Engineer: The surface our antibody Fv covers is a stretch of β-sheet and its neighbouring loops and helices on Staphylococcus aureus small ribosomal subunit protein bS6.
The target is: MRTYEVMYIVRPNIEEDAKKALVERFNGILATEGAEVLEAKDWGKRRLAYEINDFKDGFYNIVRVKSDNNKATDEFQRLAKISDDIIRYMVIREDEDK
The starting design is: VH: QVQLQESGPGLVKPSETLSLTCTVSGFYGNDYEVHWVRQAPGKGLEWLGVINYNGKTKYNTPFTSRLTISVDTSKNQFSLKLSSVTAADTAVYYCARSLFDTFRHWGQGTLVTVSS VL: EIVLTQSPDFQSVTPKEKVTITCRASQSDGPFIHWYQQKPDQSPKLLIKHDSWLESGIPSRFSGSGSGTDFTLTINSLEAEDAATYYCQQDYNGRITFGQGTKLEIK

Predicted complex (target, then binder):
Amino acid sequence: MRTYEVMYIVRPNIEEDAKKALVERFNGILATEGAEVLEAKDWGKRRLAYEINDFKDGFYNIVRVKSDNNKATDEFQRLAKISDDIIRYMVIREDEDK
Amino acid sequence: QVQLQESGPGLVKPSETLSLTCTVSGFYGNDYEVHWVRQAPGKGLEWLGVINYNGKTKYNTPFTSRLTISVDTSKNQFSLKLSSVTAADTAVYYCARSLFDTFRHWGQGTLVTVSS
Amino acid sequence: EIVLTQSPDFQSVTPKEKVTITCRASQSDGPFIHWYQQKPDQSPKLLIKHDSWLESGIPSRFSGSGSGTDFTLTINSLEAEDAATYYCQQDYNGRITFGQGTKLEIK
């Protein structure tokens, strides 16, 4: 079992109901293929470290996932990459630390 | 597991070029950046610059005329060259992987001494 | 450029005490503050990311808080192994800034 940390940023000009549906969908992807969501945090609208597509801020979403495979996080990245509404995402797989 | 390791000469003469290599392994995914950070003896951390896997760079302003950071993706190697060194460039040099704008993975560091 | 100023530069501390270290940014343009611990002859170690998100494997006695320009790292019950130098860090417009460091020593 490994822990994955996922951060994704939603464009700031998204409509509230559309944002809610998008976040629900993408967090849901991370709970598939035997993966378990340990923690999901909505950090709200925050400034970006640098401008992306002329946006200076975005809605930050943080998810910690436990899984024995990469399937859920691979699918998340595939769908996030083609989404018009996710302006940045990153996935970290943590090494087991003793 | 993610590993970064710096290598290169520990002694460089003044006015010459300091040249280091960072070898990386164990990454999941393809979205990462490698930074170079140095620490003079007894001093704080000083950021030098960053390169992403596609070769795009950004350098800390005081170093823009002397610093070159590059990548060889076939070897997963990142290189640092700092020209025209002086004793003020004596430091431990680290490479580190940036994820979510943080440095989770650091090399062990290599001391470079600038002395004649 | 955003300057990060830490306080104090140095503090002599007693085990089991609560310790607070502050980091002040010269502007509120950065998105987050991150905190690192560095022991002598070691690489820095990430403690707190994104203001308050505890890094995996870090003891819960460490916590981070703050917003805008004022941020704190708190050690709620100091242990002897916490003697180290602590740095705050941010990323602004792709450029990294570190605070000058806060050294904690055991009294």

Analyst: All structures and binding effects here are model predictions, not experimental findings. H: and L: mark the binder's heavy and light chains, each numbered sequentially, and unprefixed residues belong to the target.

Engineer: What does L:p.Pro31Met in CDR-L1 do?

Analyst: Computed binding goes down. Methionine keeps proline's contacts with Leu48 and Ala49 and adds Arg46 and Arg47, but L:Trp53 leaves Glu5 and Trp43, which may outweigh the gains.

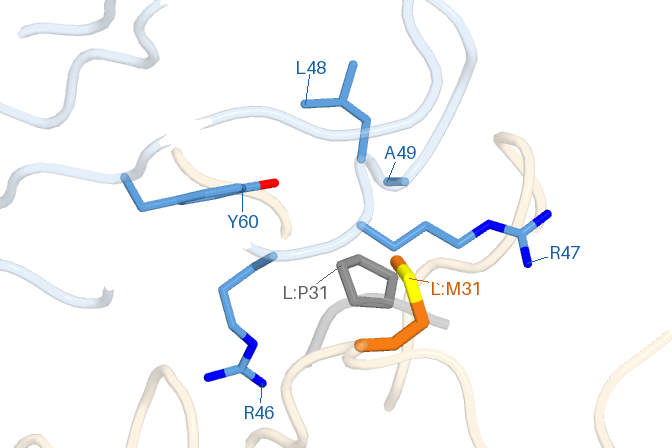
L:p.Pro31Met near Arg46 to Ala49, with the old side chain gray, the new orange and target residues blue. Dashes in these pictures mark polar contacts in a single prediction; a bond that most other predictions lack is treated as absent in the text.

Engineer: And H:p.Lys58Tyr, H:p.Asp101Glu and L:p.Tyr92Ala together?

Analyst: This mutant is predicted to be advantageous and becomes the running best. In CDR-H3, the longer H:Glu101 keeps the Arg88 salt bridge and also reaches Ala49. The other positions make little or no contact, though no swap can be credited alone.

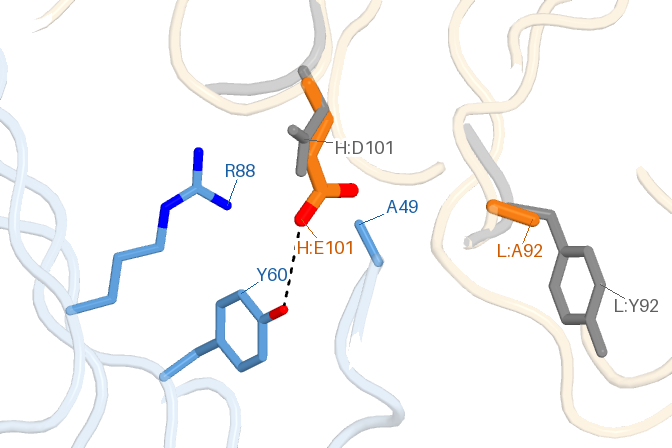
H:p.Asp101Glu and L:p.Tyr92Ala with Ala49, Tyr60 and Arg88.

Engineer: What about H:p.Phe100Leu in CDR-H3?

Analyst: It is predicted to be damaging. Leucine still meets Met7 and Met90 and adds Ile92, but H:Glu101 loses its salt bridge. The ring may seat this loop better.

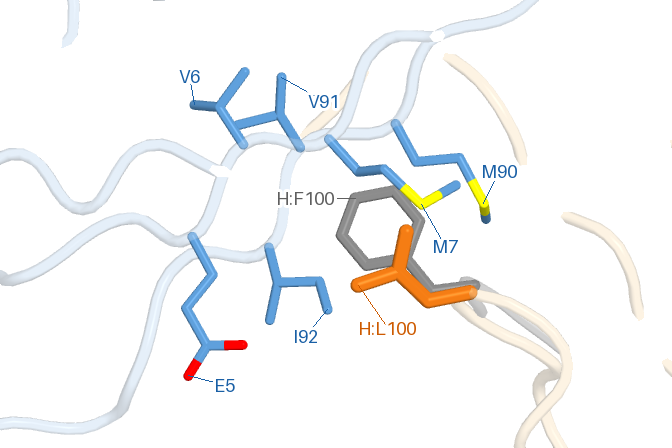
H:p.Phe100Leu among Met7, Met90 and Ile92.

Engineer: How do L:p.Asp29Tyr, L:p.Ala92Leu and L:p.Gly94Thr fare?

Analyst: Computed binding holds level, so they are not kept. Tyrosine and leucine rest against Arg47, and threonine bonds to Ala49 backbone to backbone. Losses elsewhere, including L:Phe32 against Trp43, may cancel this.

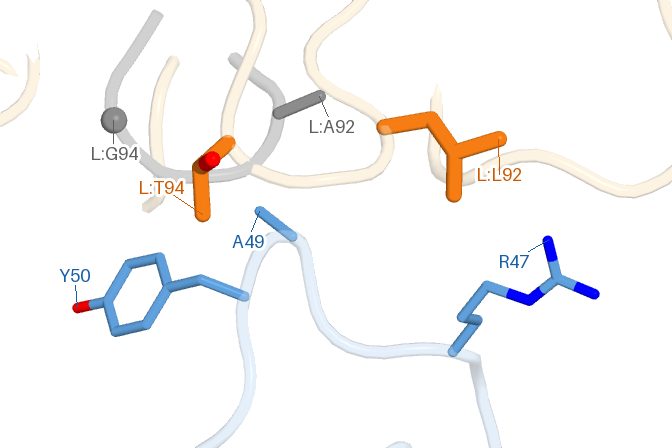
L:p.Gly94Thr and L:p.Ala92Leu beside Arg47, Ala49 and Tyr50.

Engineer: And H:p.Tyr28Ser, H:p.Leu99Val and L:p.Phe32Pro?

Analyst: They are predicted to be tolerated, without displacing the running best. Serine trades Arg93 packing for a hydrogen bond to Asp97, valine largely leaves Met90 and Ile92, and proline keeps Trp43 but loses Arg46 and Tyr60. The binder shifts, and new H:Asn30 hydrogen bonds may compensate.

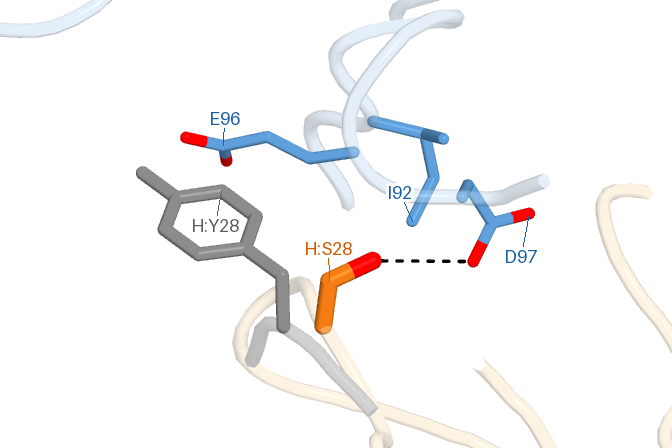
H:p.Tyr28Ser near Glu96 and Asp97, with the old binder laid onto the new pose.

Engineer: What of H:p.Leu99Val with L:p.Asp29Val and L:p.Asn93Asp?

Analyst: That mutant is less likely to bind, by the model. The shorter H:Val99 loses Met90, while the light-chain positions lose backbone hydrogen bonds with Arg47 and Ala49. The binder moves, plausibly loosened at both sheet and loop.

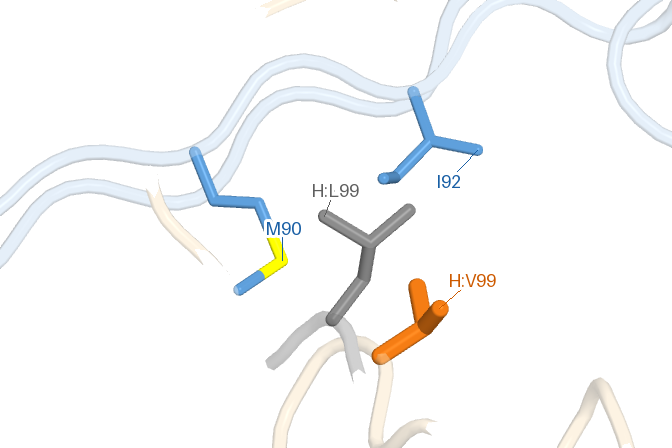
H:p.Leu99Val beside Met90 and Ile92.

Engineer: How about H:p.His105Arg, L:p.Pro31Ile and L:p.His50Tyr?

Analyst: Computed binding is about the same, and the running best stands. Arginine gains a hydrogen bond to the Asp97 backbone, but isoleucine gives up proline's packing along Arg47 to Ala49. Tyrosine covers Met7 and Trp43 as histidine does.

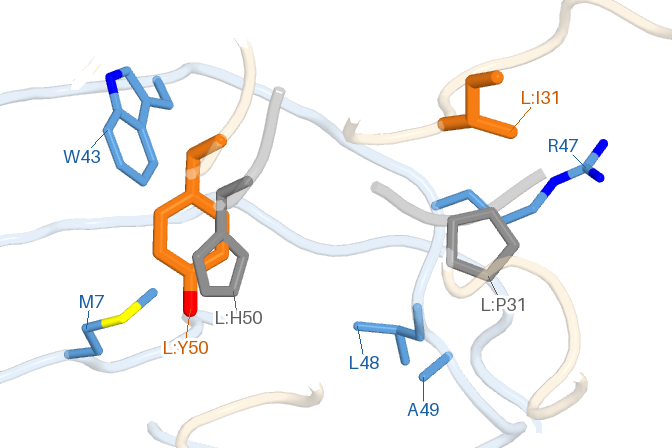
L:p.His50Tyr and L:p.Pro31Ile with Met7, Trp43 and Arg47 to Ala49.

Engineer: And H:p.Phe100Asn, H:p.Glu101Pro and L:p.Asn93Asp?

Analyst: The set is predicted to be neutral and is not kept. In a shifted pose, asparagine exchanges Met90 for a hydrogen bond to Tyr50, proline loses the Arg88 bridge, and aspartate loses the Ala49 bond. These contacts don't explain the tolerance.

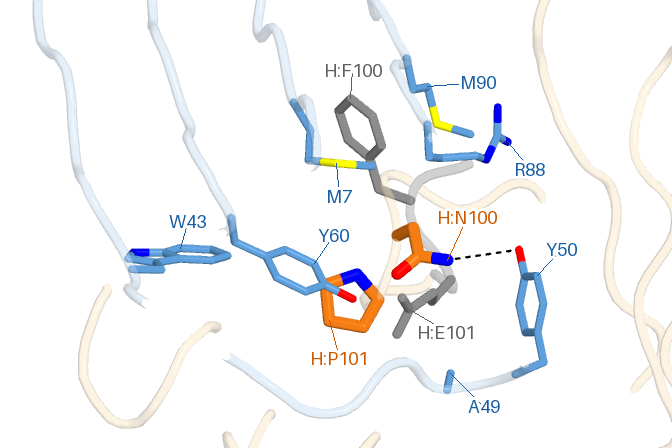
H:p.Phe100Asn and H:p.Glu101Pro among Met7, Tyr50, Arg88 and Met90.

Engineer: What if H:p.Phe100Asn and L:p.Asn93Asp come with H:p.Leu99Val?

Analyst: Computed binding drops. The binder repositions, with asparagine bonding to Glu5 and aspartate pairing with Arg47, but neither heavy-chain position holds Met90. Polar gains apparently fail to replace that hydrophobic cover.

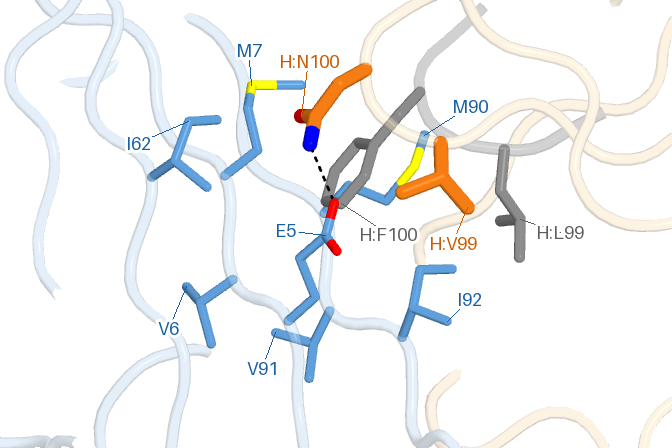
H:p.Phe100Asn and H:p.Leu99Val near Glu5, Met7, Met90 and Ile92.

Engineer: What does L:p.Asp91His in CDR-L3 do?

Analyst: Computed binding goes up slightly, making this the running best. Aspartate only grazes Ala49, whereas histidine lies against Ala49 and Tyr50, and H:Glu33 gains a hydrogen bond to Tyr50. A ring seems to suit this loop, even though H:Glu101 loses its Arg88 bridge.

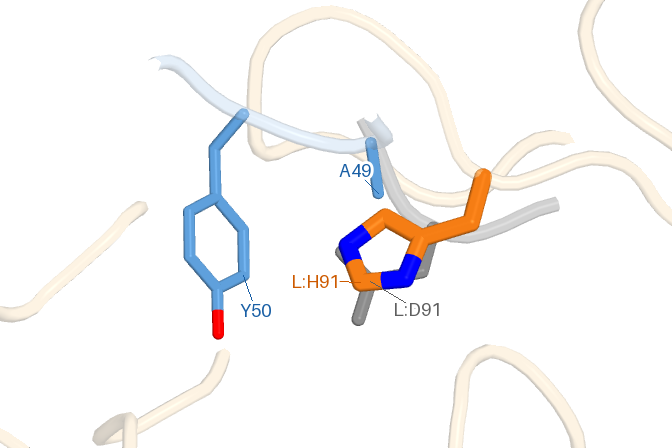
L:p.Asp91His beside Ala49 and Tyr50.

Engineer: And L:p.Phe32Gln in CDR-L1?

Analyst: The swap is predicted to be damaging. Phenylalanine spans Trp43, Arg46 and Tyr60, while glutamine holds only Arg46, and the pose changes. Its new hydrogen bond probably cannot repay the lost aromatic packing.

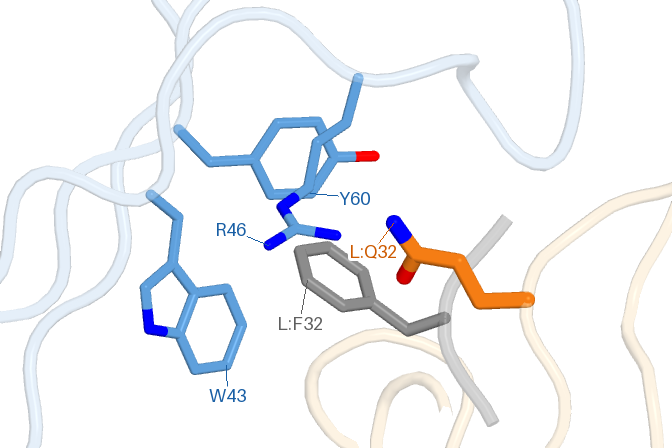
L:p.Phe32Gln with Trp43, Arg46 and Tyr60.

Engineer: How do L:p.Pro31Ala, L:p.Ile33Val and L:p.Asn93Asp fare?

Analyst: They are predicted to be tolerated but are not carried forward. Aspartate adds an Arg47 salt bridge while keeping the Ala49 bond, alanine's backbone bonds to Arg46, and valine stays off the target. H:Tyr28 loses contacts, perhaps offsetting the gains.

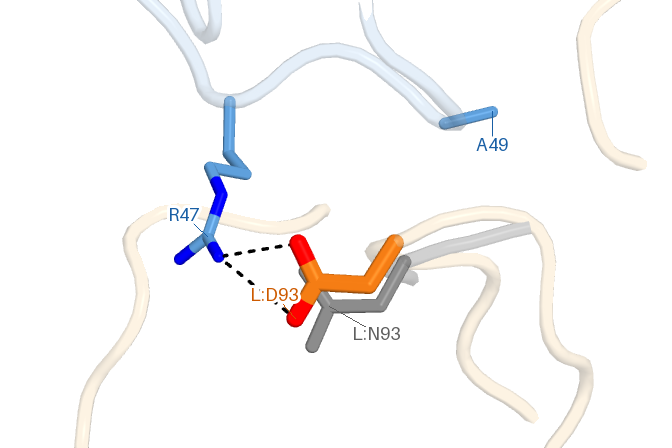
L:p.Asn93Asp beside Arg47 and Ala49.

Engineer: And L:p.Pro31Ala and L:p.Asn93Asp with L:p.Glu55Gln?

Analyst: Computed binding hardly moves, so the running best stays. The Arg46 bond and Arg47 bridge recur, and glutamine removes a negative charge near Glu5 and Asp97. Against that, H:Glu33 loses its packing with Tyr50.

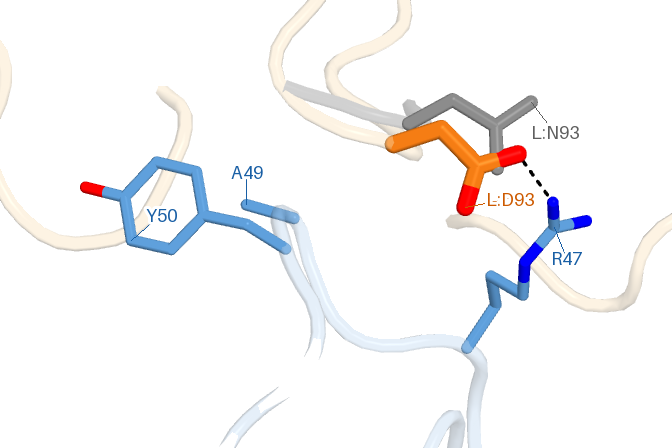
L:p.Asn93Asp with Arg47, Ala49 and Tyr50.

Engineer: What about H:p.Gly29Ile, H:p.Phe103Leu and L:p.Asn93Asp?

Analyst: This mutant is more likely to bind, by the model, and becomes the running best. Aspartate again bridges to Arg47 and keeps Ala49, while H:Asn52 and H:Tyr58 close on Tyr50. Neither new heavy-chain residue steadily touches the target. They may reshape the loops, but their share is unresolved.

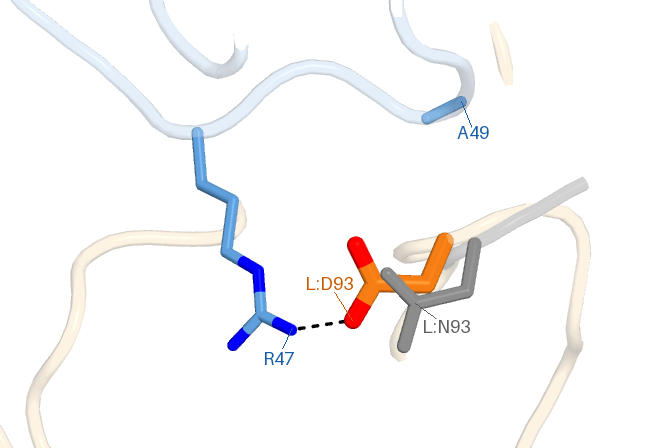
L:p.Asn93Asp near Arg47 and Ala49.

Engineer: And H:p.Glu101Ser, L:p.Asp29Val and L:p.Phe32Ala?

Analyst: Computed binding falls sharply. Serine loses glutamate's hydrogen bond to Tyr60, valine forfeits an Arg47 salt bridge, and alanine cannot reach Trp43 or Tyr60. The binder shifts, probably because neighbouring supports vanish together.

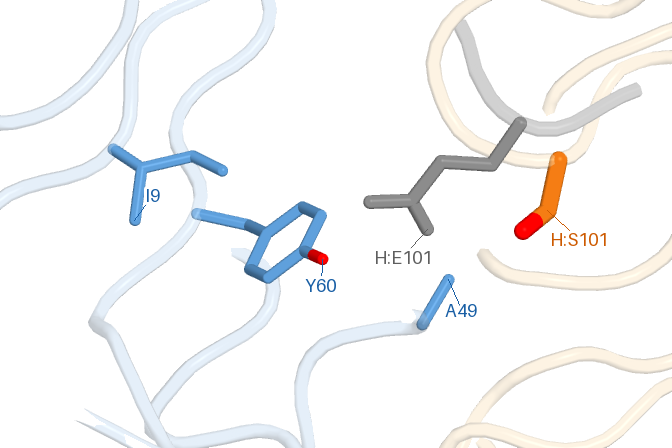
H:p.Glu101Ser with Ile9, Ala49 and Tyr60.

Engineer: What does L:p.Glu55Gln in CDR-L2 do alone?

Analyst: It is predicted to be neutral and is not kept. Glutamine removes the like charge near Glu5 but makes no lasting contact, suggesting that the repulsion costs little.

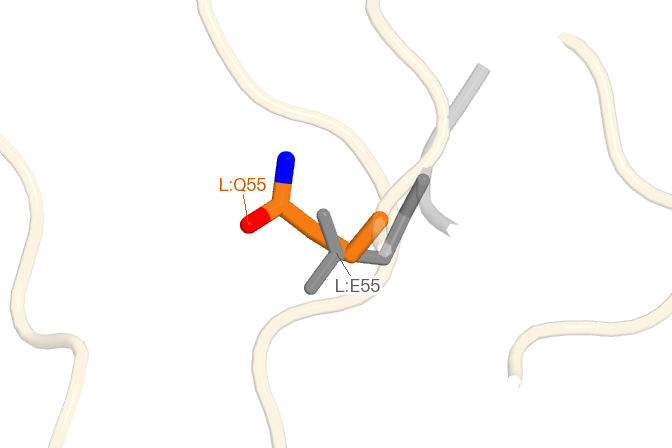
L:p.Glu55Gln, with no target residue close enough to draw.

Engineer: How about H:p.Asn52Val, H:p.Phe100Met and L:p.Asp29Val?

Analyst: By the model, this mutant is far less likely to bind. The old residues engage Tyr50, the Met7 and Met90 pair, and Arg47, respectively. The mutant cannot be placed reliably, so its contacts offer no explanation.

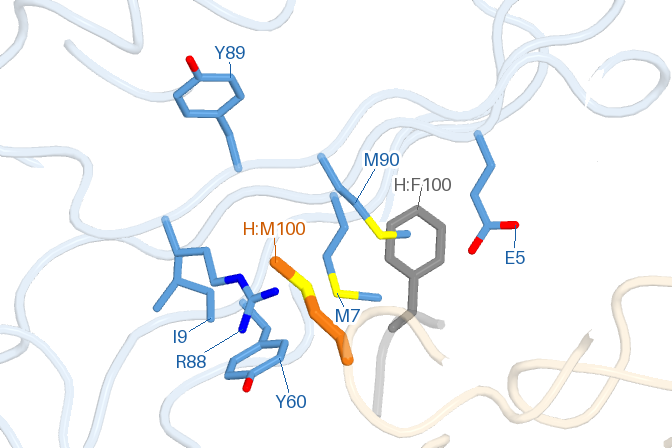
H:p.Phe100Met near Met7, Tyr60 and Met90.

Engineer: And H:p.Leu99Ala, L:p.Asp29Glu and L:p.Asp93Asn?

Analyst: Together they are predicted to be damaging. Alanine scarcely reaches Met90 and Ile92, and asparagine gives up its position's Arg47 bridge, although glutamate preserves the other. Either loss could matter.

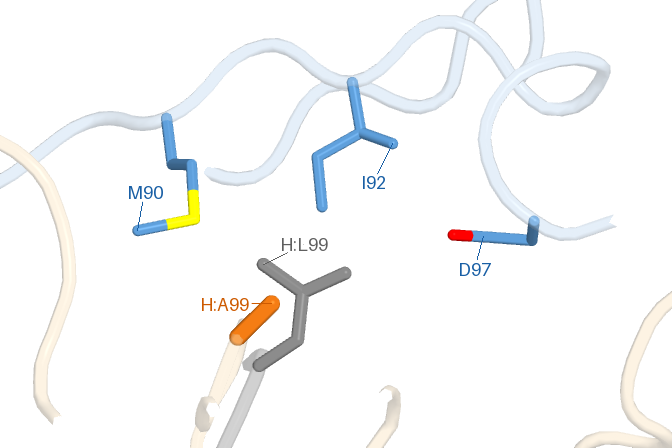
H:p.Leu99Ala with Met90, Ile92 and Asp97.

Engineer: What does L:p.Pro31Ala do alone?

Analyst: Computed binding goes up, and this becomes the running best. Both residues touch Arg47, but L:Asp93 gains a backbone bond with Leu48 and H:Phe100 reaches Val6. A small, less constrained residue may let the loops settle, though the earlier neutral mutants containing it suggest that context matters.

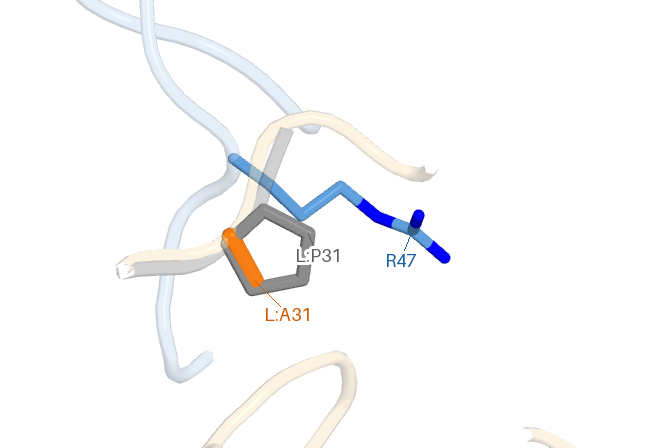
L:p.Pro31Ala beside Arg47.

Engineer: Which design comes out best overall?

Analyst: That one, which is predicted to bind far better than the start. It carries H:p.Gly29Ile, H:p.Lys58Tyr, H:p.Asp101Glu, H:p.Phe103Leu, L:p.Pro31Ala, L:p.Asp91His, L:p.Tyr92Ala and L:p.Asn93Asp.
Its sequence is: VH: QVQLQESGPGLVKPSETLSLTCTVSGFYINDYEVHWVRQAPGKGLEWLGVINYNGKTYYNTPFTSRLTISVDTSKNQFSLKLSSVTAADTAVYYCARSLFETLRHWGQGTLVTVSS VL: EIVLTQSPDFQSVTPKEKVTITCRASQSDGAFIHWYQQKPDQSPKLLIKHDSWLESGIPSRFSGSGSGTDFTLTINSLEAEDAATYYCQQHADGRITFGQGTKLEIK

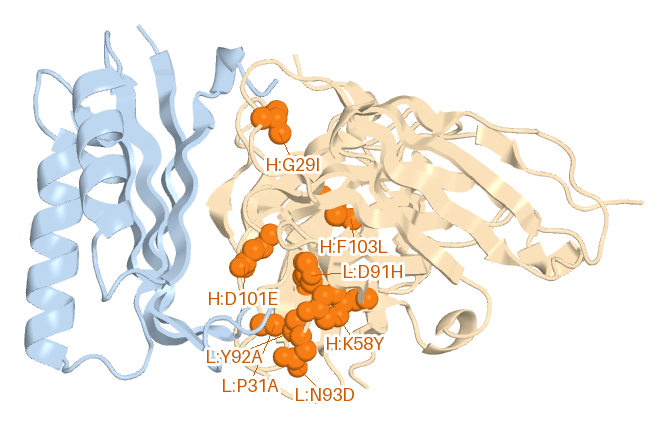
The final complex, with the target pale blue, the binder pale orange and changed side chains as orange spheres.

Engineer: So what does this target want from a binder?

Analyst: On the sheet, the predictions favor large hydrophobic side chains: H:Leu99 and H:Phe100 over Met7, Met90 and Ile92, and L:Phe32 against Trp43 and Tyr60. Along Arg47 to Tyr50, they favor backbone pairing, a small L:Ala31 and the ring of L:His91. The preferred design also sets the acidic L:Asp29 and L:Asp93 by Arg47 and H:Glu101 by Tyr60, although no single swap isolates these.

The predictions argue against L:Met31, L:Gln32 and H:Leu100, each damaging alone. Every mutant with L:Val29 loses computed binding, as do most that shorten H:Leu99, always alongside other swaps. Some shifted poses tolerate losing an aromatic ring, but none improves on the running best, so the favored course is to keep the hydrophobic cover and build contacts around it.